# Reading the interface of a methylmalonyl-CoA epimerase minibinder

The surface in question is the exposed edge of a β-strand, the loops at either end of it and a neighbouring helix. It belongs to methylmalonyl-CoA epimerase from Chloroflexota, and a 63-residue minibinder covers it. Every structure and outcome here is a computational prediction, untested by experiment.

The target: MLSKRRERVRIKRVDHIGIVVKNIYEALSLYDKLFEFVTLVRIDILYEQGVKVAIIPIGELEVELLEPVDPETGVAKFLEKRGEGLHHIAFEVDDANEGLKSVGEKGAKLIDRESWQGLRGRTGFIHPASTKGVLIELIQRA

The starting binder: DSRELFKRVIEEVLENFVIVEELDKSKDKVIYLAKNKNGRNYIVVIIRRSPRRIFTIYLKKLR

The binder's fourth strand pairs with the target's edge, while its first helix lies across the target's Tyr25, Ile45 and Tyr47. Each trial makes replacements in the template, the best binder so far, which changes only when a variant beats it.

## 1. V9D

Val9, in the binder's first helix, rests against the target's Ile45 and Tyr47. How would V9D change the interaction?

It is predicted to weaken it greatly. Asp9 only grazes Ile45, and the binder's Phe55 loses its backbone hydrogen bond to that residue. A carboxylate is probably too costly to bury in this greasy patch.

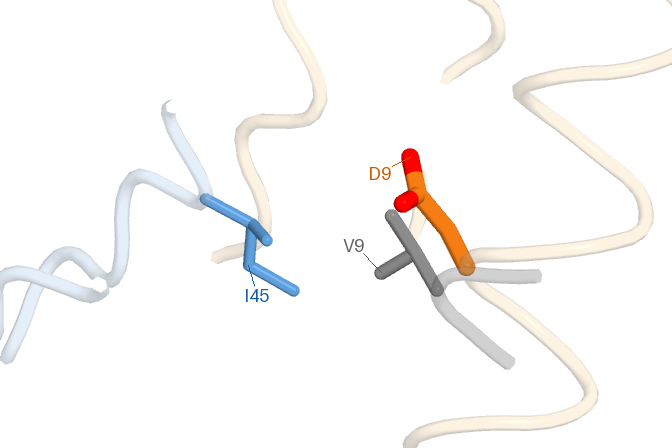
V9D near the target's Ile45, with the old binder laid onto the new pose (old side chain gray, new orange, target residues blue). Each close-up shows one of several predicted models, with close polar atoms joined by dashes; the text follows the consensus of the predictions, so the two can differ.

## 2. Y42Q

Tyr42, on the binder's third strand, just brushes the target's Asp32. Does Y42Q help or hurt?

It is a serious predicted liability. The variant has no reliable pose, so its contacts cannot be read. The ring may support the binder's own fold.

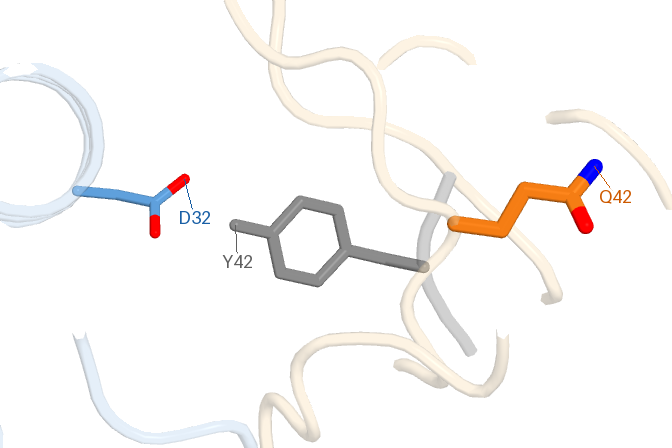
Y42Q near the target's Asp32, with the variant laid onto the earlier pose.

## 3. N36S/T56Y

The binder's Asn36, on the second strand, grazes the target's Ser29. Thr56, on the fourth, lies against the target's Arg42 and hydrogen-bonds to Asp44. What does N36S/T56Y do to the bound state?

The modelled complex is destabilised. Ser36 makes no lasting contact, and Tyr56 leans on Asp44 without the hydrogen bond. A small hydroxyl side chain may suit this charged spot better, though either replacement could be responsible.

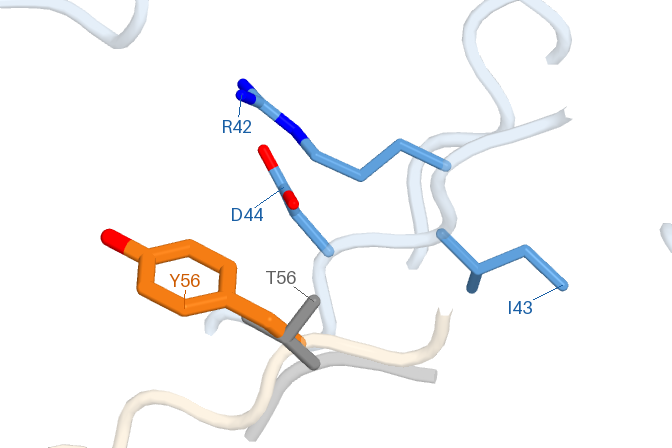
T56Y with the target's Arg42, Ile43 and Asp44.

## 4. F55L/K60R

On the binder's fourth strand, Phe55 pairs with the backbone of the target's Ile45 and touches Tyr47, while Lys60 rests on Leu40. Does F55L/K60R bind better than the template?

No, predicted binding declines. Leu55 keeps the backbone bond but loses Tyr47, and Arg60 only skims the target's Thr39 and Leu40. Looser packing at either site could explain it.

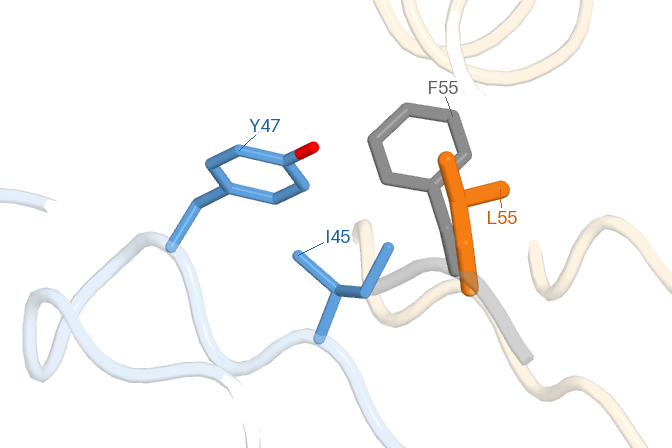
F55L with the target's Ile45 and Tyr47.

## 5. R53N/I57F

The binder's Arg53, in the loop before the fourth strand, brushes the target's Ile45 and Tyr47. Ile57, mid-strand, pairs with the target's Ile43 and nestles against it and Ile45. What comes of R53N/I57F?

A large reduction in predicted binding. Asn53 hydrogen-bonds to the target's Glu48 and Phe57 reaches Tyr25, but the binder's Val9 loses Ile45 and Tyr47. The ring may crowd the helix away, although the two replacements are not separated.

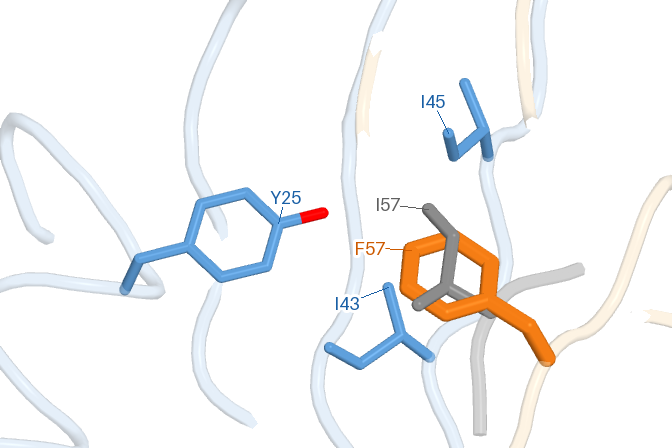
I57F with the target's Tyr25, Ile43 and Ile45.

## 6. R52F

Arg52, in the same binder loop, forms a salt bridge with the target's Glu48. How does R52F alter the interaction?

It leaves the predicted interaction about the same, and the template stays. Phe52 finds no steady partner, so the salt bridge seems to add little, perhaps because water competes for both charges.

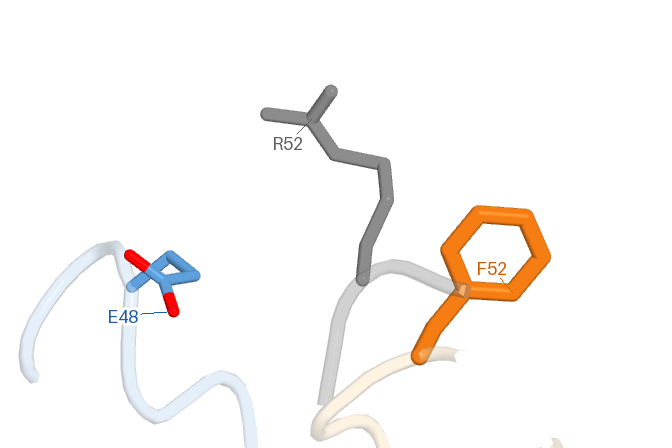
R52F with the target's Glu48.

## 7. F17I

Phe17, just past the binder's first helix, lies against the target's Tyr25. How would F17I change binding?

It is expected to weaken it sharply. Ile17 still touches Tyr25, so the contacts do not explain the size of the drop. Phenylalanine's flat shape may matter, against the tyrosine or within the binder.

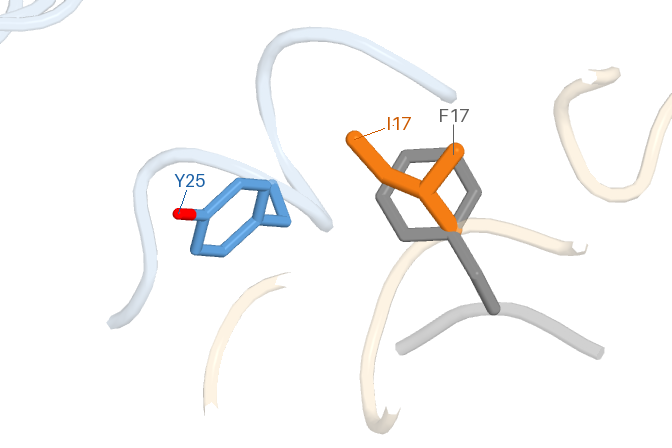
F17I with the target's Tyr25.

## 8. R53G

The binder's Arg53 makes only glancing contact with the target's Ile45 and Tyr47. Is R53G an asset or a liability?

It improves predicted binding and becomes the template. Gly53 forms a backbone hydrogen bond with Tyr47, and the binder's Phe55 settles against Ile45, though Val9 loses Tyr47. Glycine's flexibility probably lets the loop extend the strand pairing.

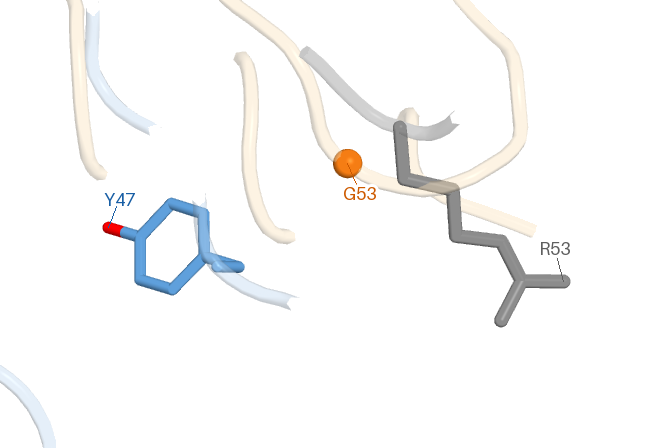
R53G with the target's Tyr47.

## 9. I54Y/K61L

Near the start of the binder's fourth strand, Ile54 touches the target's Leu46. At the far end, Lys61 pairs with and rests on the target's Thr39, and forms a salt bridge with Asp32. How does I54Y/K61L affect the bound state?

The modelled complex is stabilised, and both replacements join the template. Tyr54 keeps Leu46 and adds hydrogen bonds to the target's Arg42 and Asp44. Leu61 keeps Thr39 but gives up the salt bridge, and the binder's Tyr42 gains a bond to the backbone of the target's Val38. Tyrosine suits a mixed greasy and charged surface, but the credit cannot be divided.

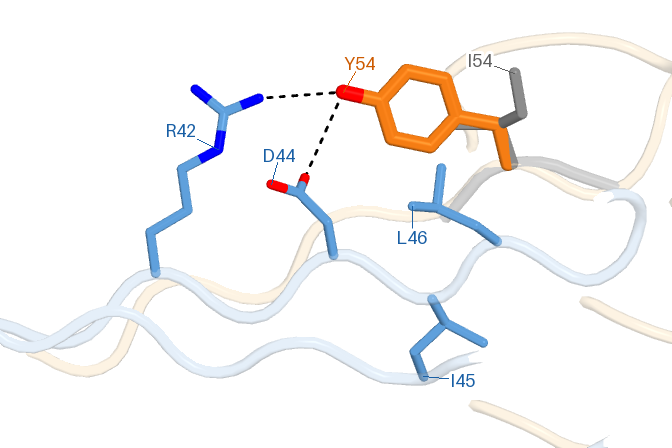
I54Y with the target's Arg42, Asp44, Ile45 and Leu46.

## 10. Y42H

The binder's Tyr42 now hydrogen-bonds to the target's Asp32 and the backbone of Val38. Does Y42H improve on the template?

No, predicted binding falls steeply. His42 has no stable contact, and the binder's Asn38 loses its hold on the target's helix. Histidine, like glutamine earlier, probably cannot match tyrosine's bulk and reach.

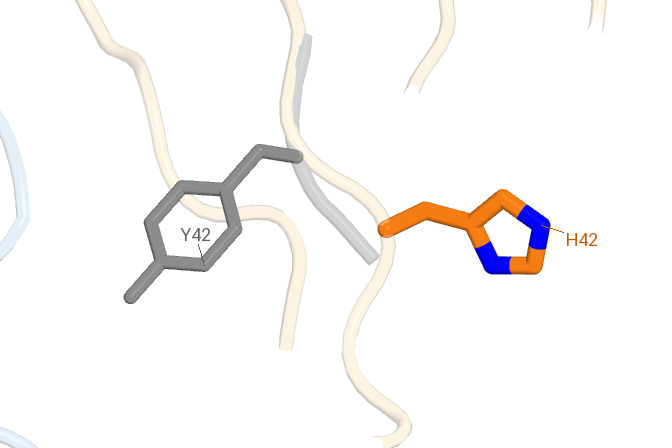
Y42H, with the old binder laid onto the new pose and no target residue close enough to draw.

## 11. F17Y/L61F

The binder's Phe17 meets the target's Tyr25, and Leu61 pairs with and rests on Thr39. What is the outcome of F17Y/L61F?

A reduction in predicted binding. Both new residues keep those contacts, but the binder's Tyr42 loses its bond to the target's Val38. Extra bulk at either position may disturb the fit, though the contacts say little.

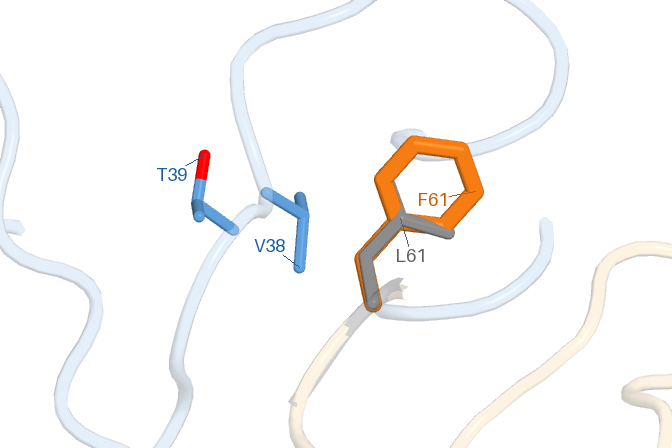
L61F with the target's Val38 and Thr39.

## 12. R40S

Arg40, on the binder's third strand, lies along the target's Asp32, forming a salt bridge and a hydrogen bond to its backbone. What does R40S do to the interaction?

The predicted interaction is greatly diminished. Ser40 holds on to nothing, and the binder's Asn36 also lets go of Asp32. Arginine's length and charge seem to anchor a polar network here.

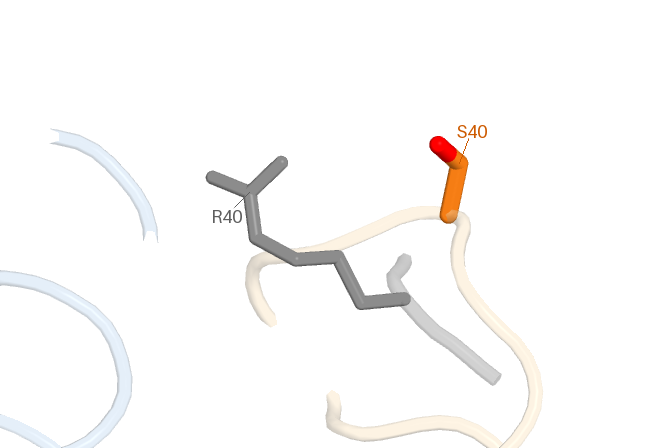
R40S, with the old binder laid onto the new pose and no target residue within drawing range.

## 13. I57P

The binder's Ile57 meets the target's Ile43 through both backbone and side chain. How would I57P change the interaction?

It is predicted to weaken it severely. Pro57 still touches Ile43 and keeps a backbone bond, but the binder's Val9 loses the target's Ile45. Proline has no amide hydrogen to donate and probably distorts the strand.

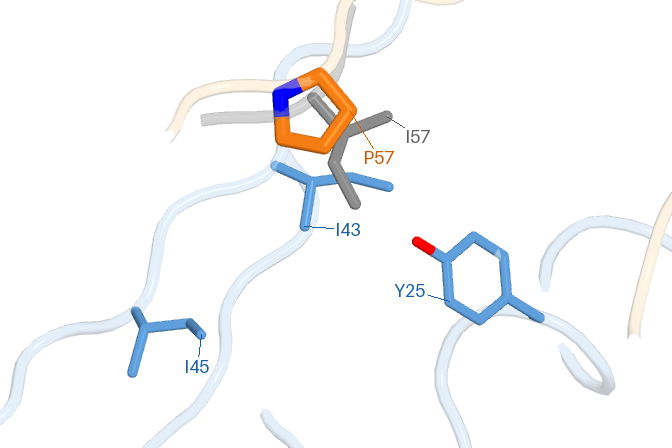
I57P with the target's Tyr25, Ile43 and Ile45.

## 14. I57L/Y58M

Next to Ile57 and its contact with the target's Ile43, the binder's Tyr58 lies against and hydrogen-bonds to the target's Arg42. Does I57L/Y58M help or hurt?

It is a major predicted liability. Leu57 keeps Ile43 and reaches the target's Tyr25, while Met58 loses Arg42 and only grazes Val41. The lost ring could be the cause, as could leucine's weaker preference for strands.

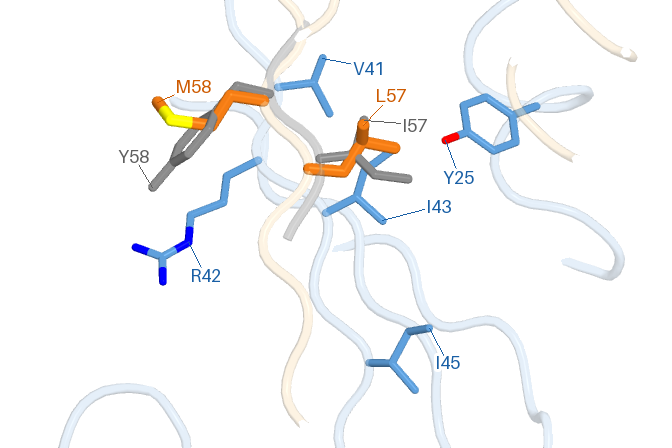
I57L/Y58M with the target's Tyr25, Val41, Arg42, Ile43 and Ile45.

## 15. L59R

Leu59, on the binder's fourth strand, pairs with the target's Val41 and tucks against it and Ile43. What does L59R do to the bound state?

The modelled complex is strongly destabilised. Arg59 keeps Val41 and gains a salt bridge to the target's Asp32, but loses Ile43, and the binder's Asn38 and Arg40 lose contacts with Asp32. The new bridge apparently cannot pay for putting charge in a hydrophobic site.

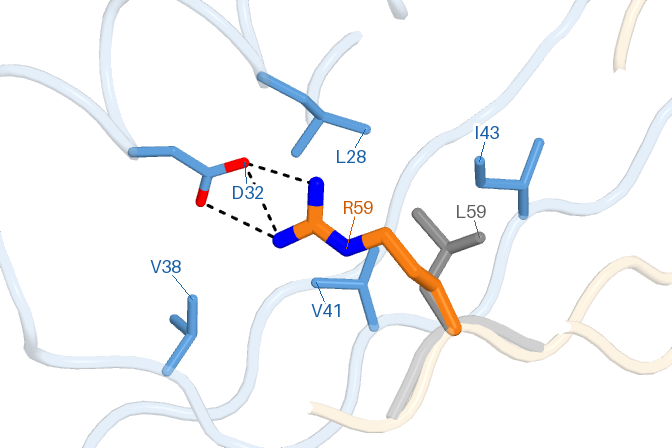
L59R with the target's Leu28, Asp32, Val38, Val41 and Ile43.

## 16. Y54R/I57V

The binder's Tyr54 engages the target's Arg42, Asp44 and Leu46, and Ile57 sits on Ile43. Does Y54R/I57V bind better than the template?

No, predicted binding is on a par, and the template stays. Arg54 keeps only Leu46, while Val57 preserves both contacts with Ile43. Valine is β-branched like isoleucine, which probably suits the strand. Tyr54's hydrogen bonds look dispensable, unless the replacements offset each other.

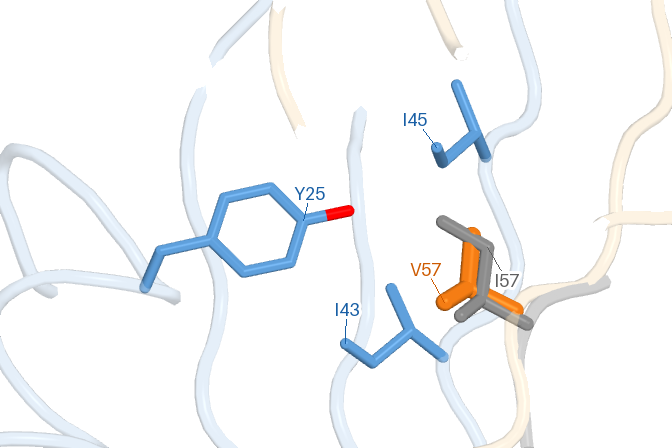
I57V with the target's Tyr25, Ile43 and Ile45.

## 17. G53T/I57Y

The binder's Gly53 pairs with the backbone of the target's Tyr47, and Ile57 pairs with and leans on Ile43. What comes of G53T/I57Y?

A large reduction in predicted binding. Both backbone bonds survive, and Tyr57 adds a hydrogen bond to the target's Tyr25 and contact with Ile45, which the binder's Val9 loses. Crowding by a ring is again plausible, but Thr53 may also stiffen the loop.

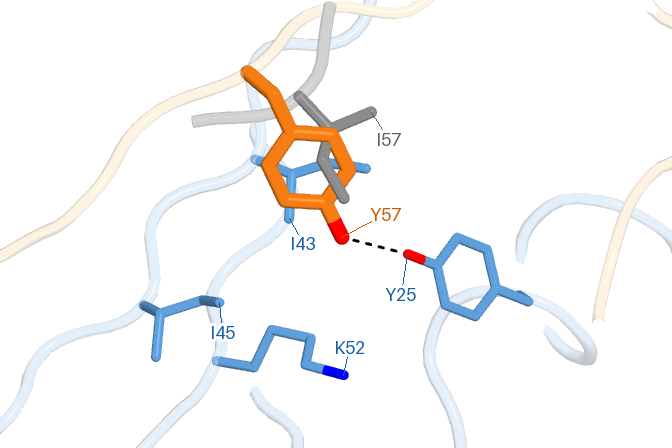
I57Y with the target's Tyr25, Ile43, Ile45 and Lys52.

## 18. L59E

The binder's Leu59 bonds to the backbone of the target's Val41 and fills the space beside Ile43. How does L59E alter the interaction?

The predicted interaction is much diminished. Glu59 only skims the target's Thr39, and the binder's Tyr58 takes over the pairing with Val41, suggesting that the strand slips out of register. This site seems to reject either charge.

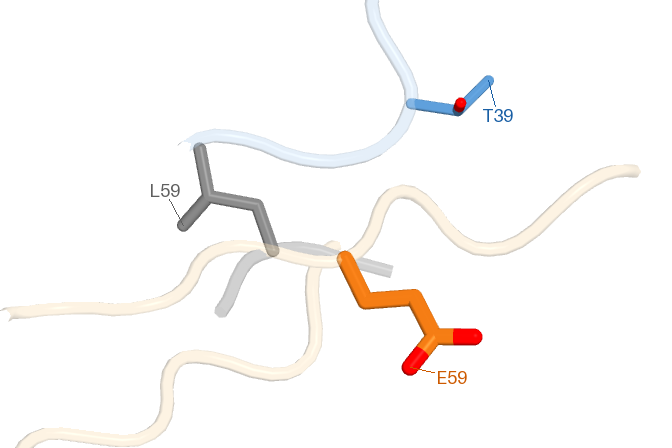
L59E near the target's Thr39, with the old binder laid onto the new pose.

## What this target wants

The best design carries R53G/I54Y/K61L. It is predicted to bind far better than the starting binder, with a confidently modelled interface.

Its sequence: DSRELFKRVIEEVLENFVIVEELDKSKDKVIYLAKNKNGRNYIVVIIRRSPRGYFTIYLKLLR

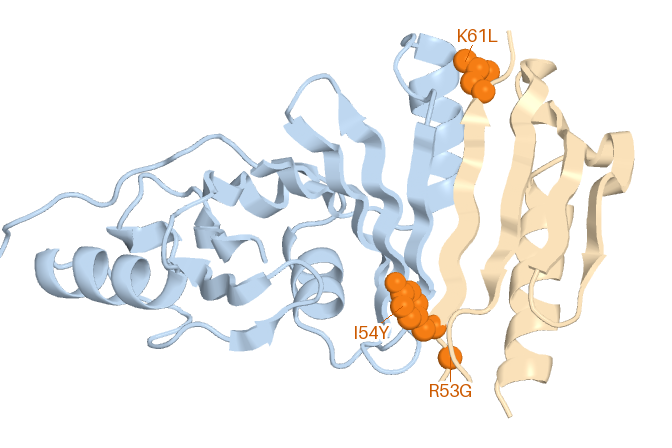
The final complex, with the target pale blue, the binder pale orange and the side chains that differ from the start as orange spheres.

The predictions favor an unbroken strand pairing, with binder positions 53, 55, 57, 59 and 61 bonded to the target's Tyr47, Ile45, Ile43, Val41 and Thr39. They favor glycine at 53, a compact β-branched residue at 57 and leucine at 59. The binder's Val9 and Phe17 supply hydrophobic cover for the target's Ile45 and Tyr25, while its Arg40 and Tyr42 provide long hydrogen-bond donors for the target's Asp32.

The binder's Tyr54, Phe55, Thr56, Tyr58 and Leu61 belong to the favored design too, but their evidence comes only from paired replacements. Position 52 looks tolerant, and 54 may be as well.

The predictions disfavor charge at binder positions 9 and 59, proline and probably large rings at 57, and shorter side chains at 40 and 42. Here, an extra salt bridge or hydrogen bond is not expected to make up for disturbed hydrophobic packing.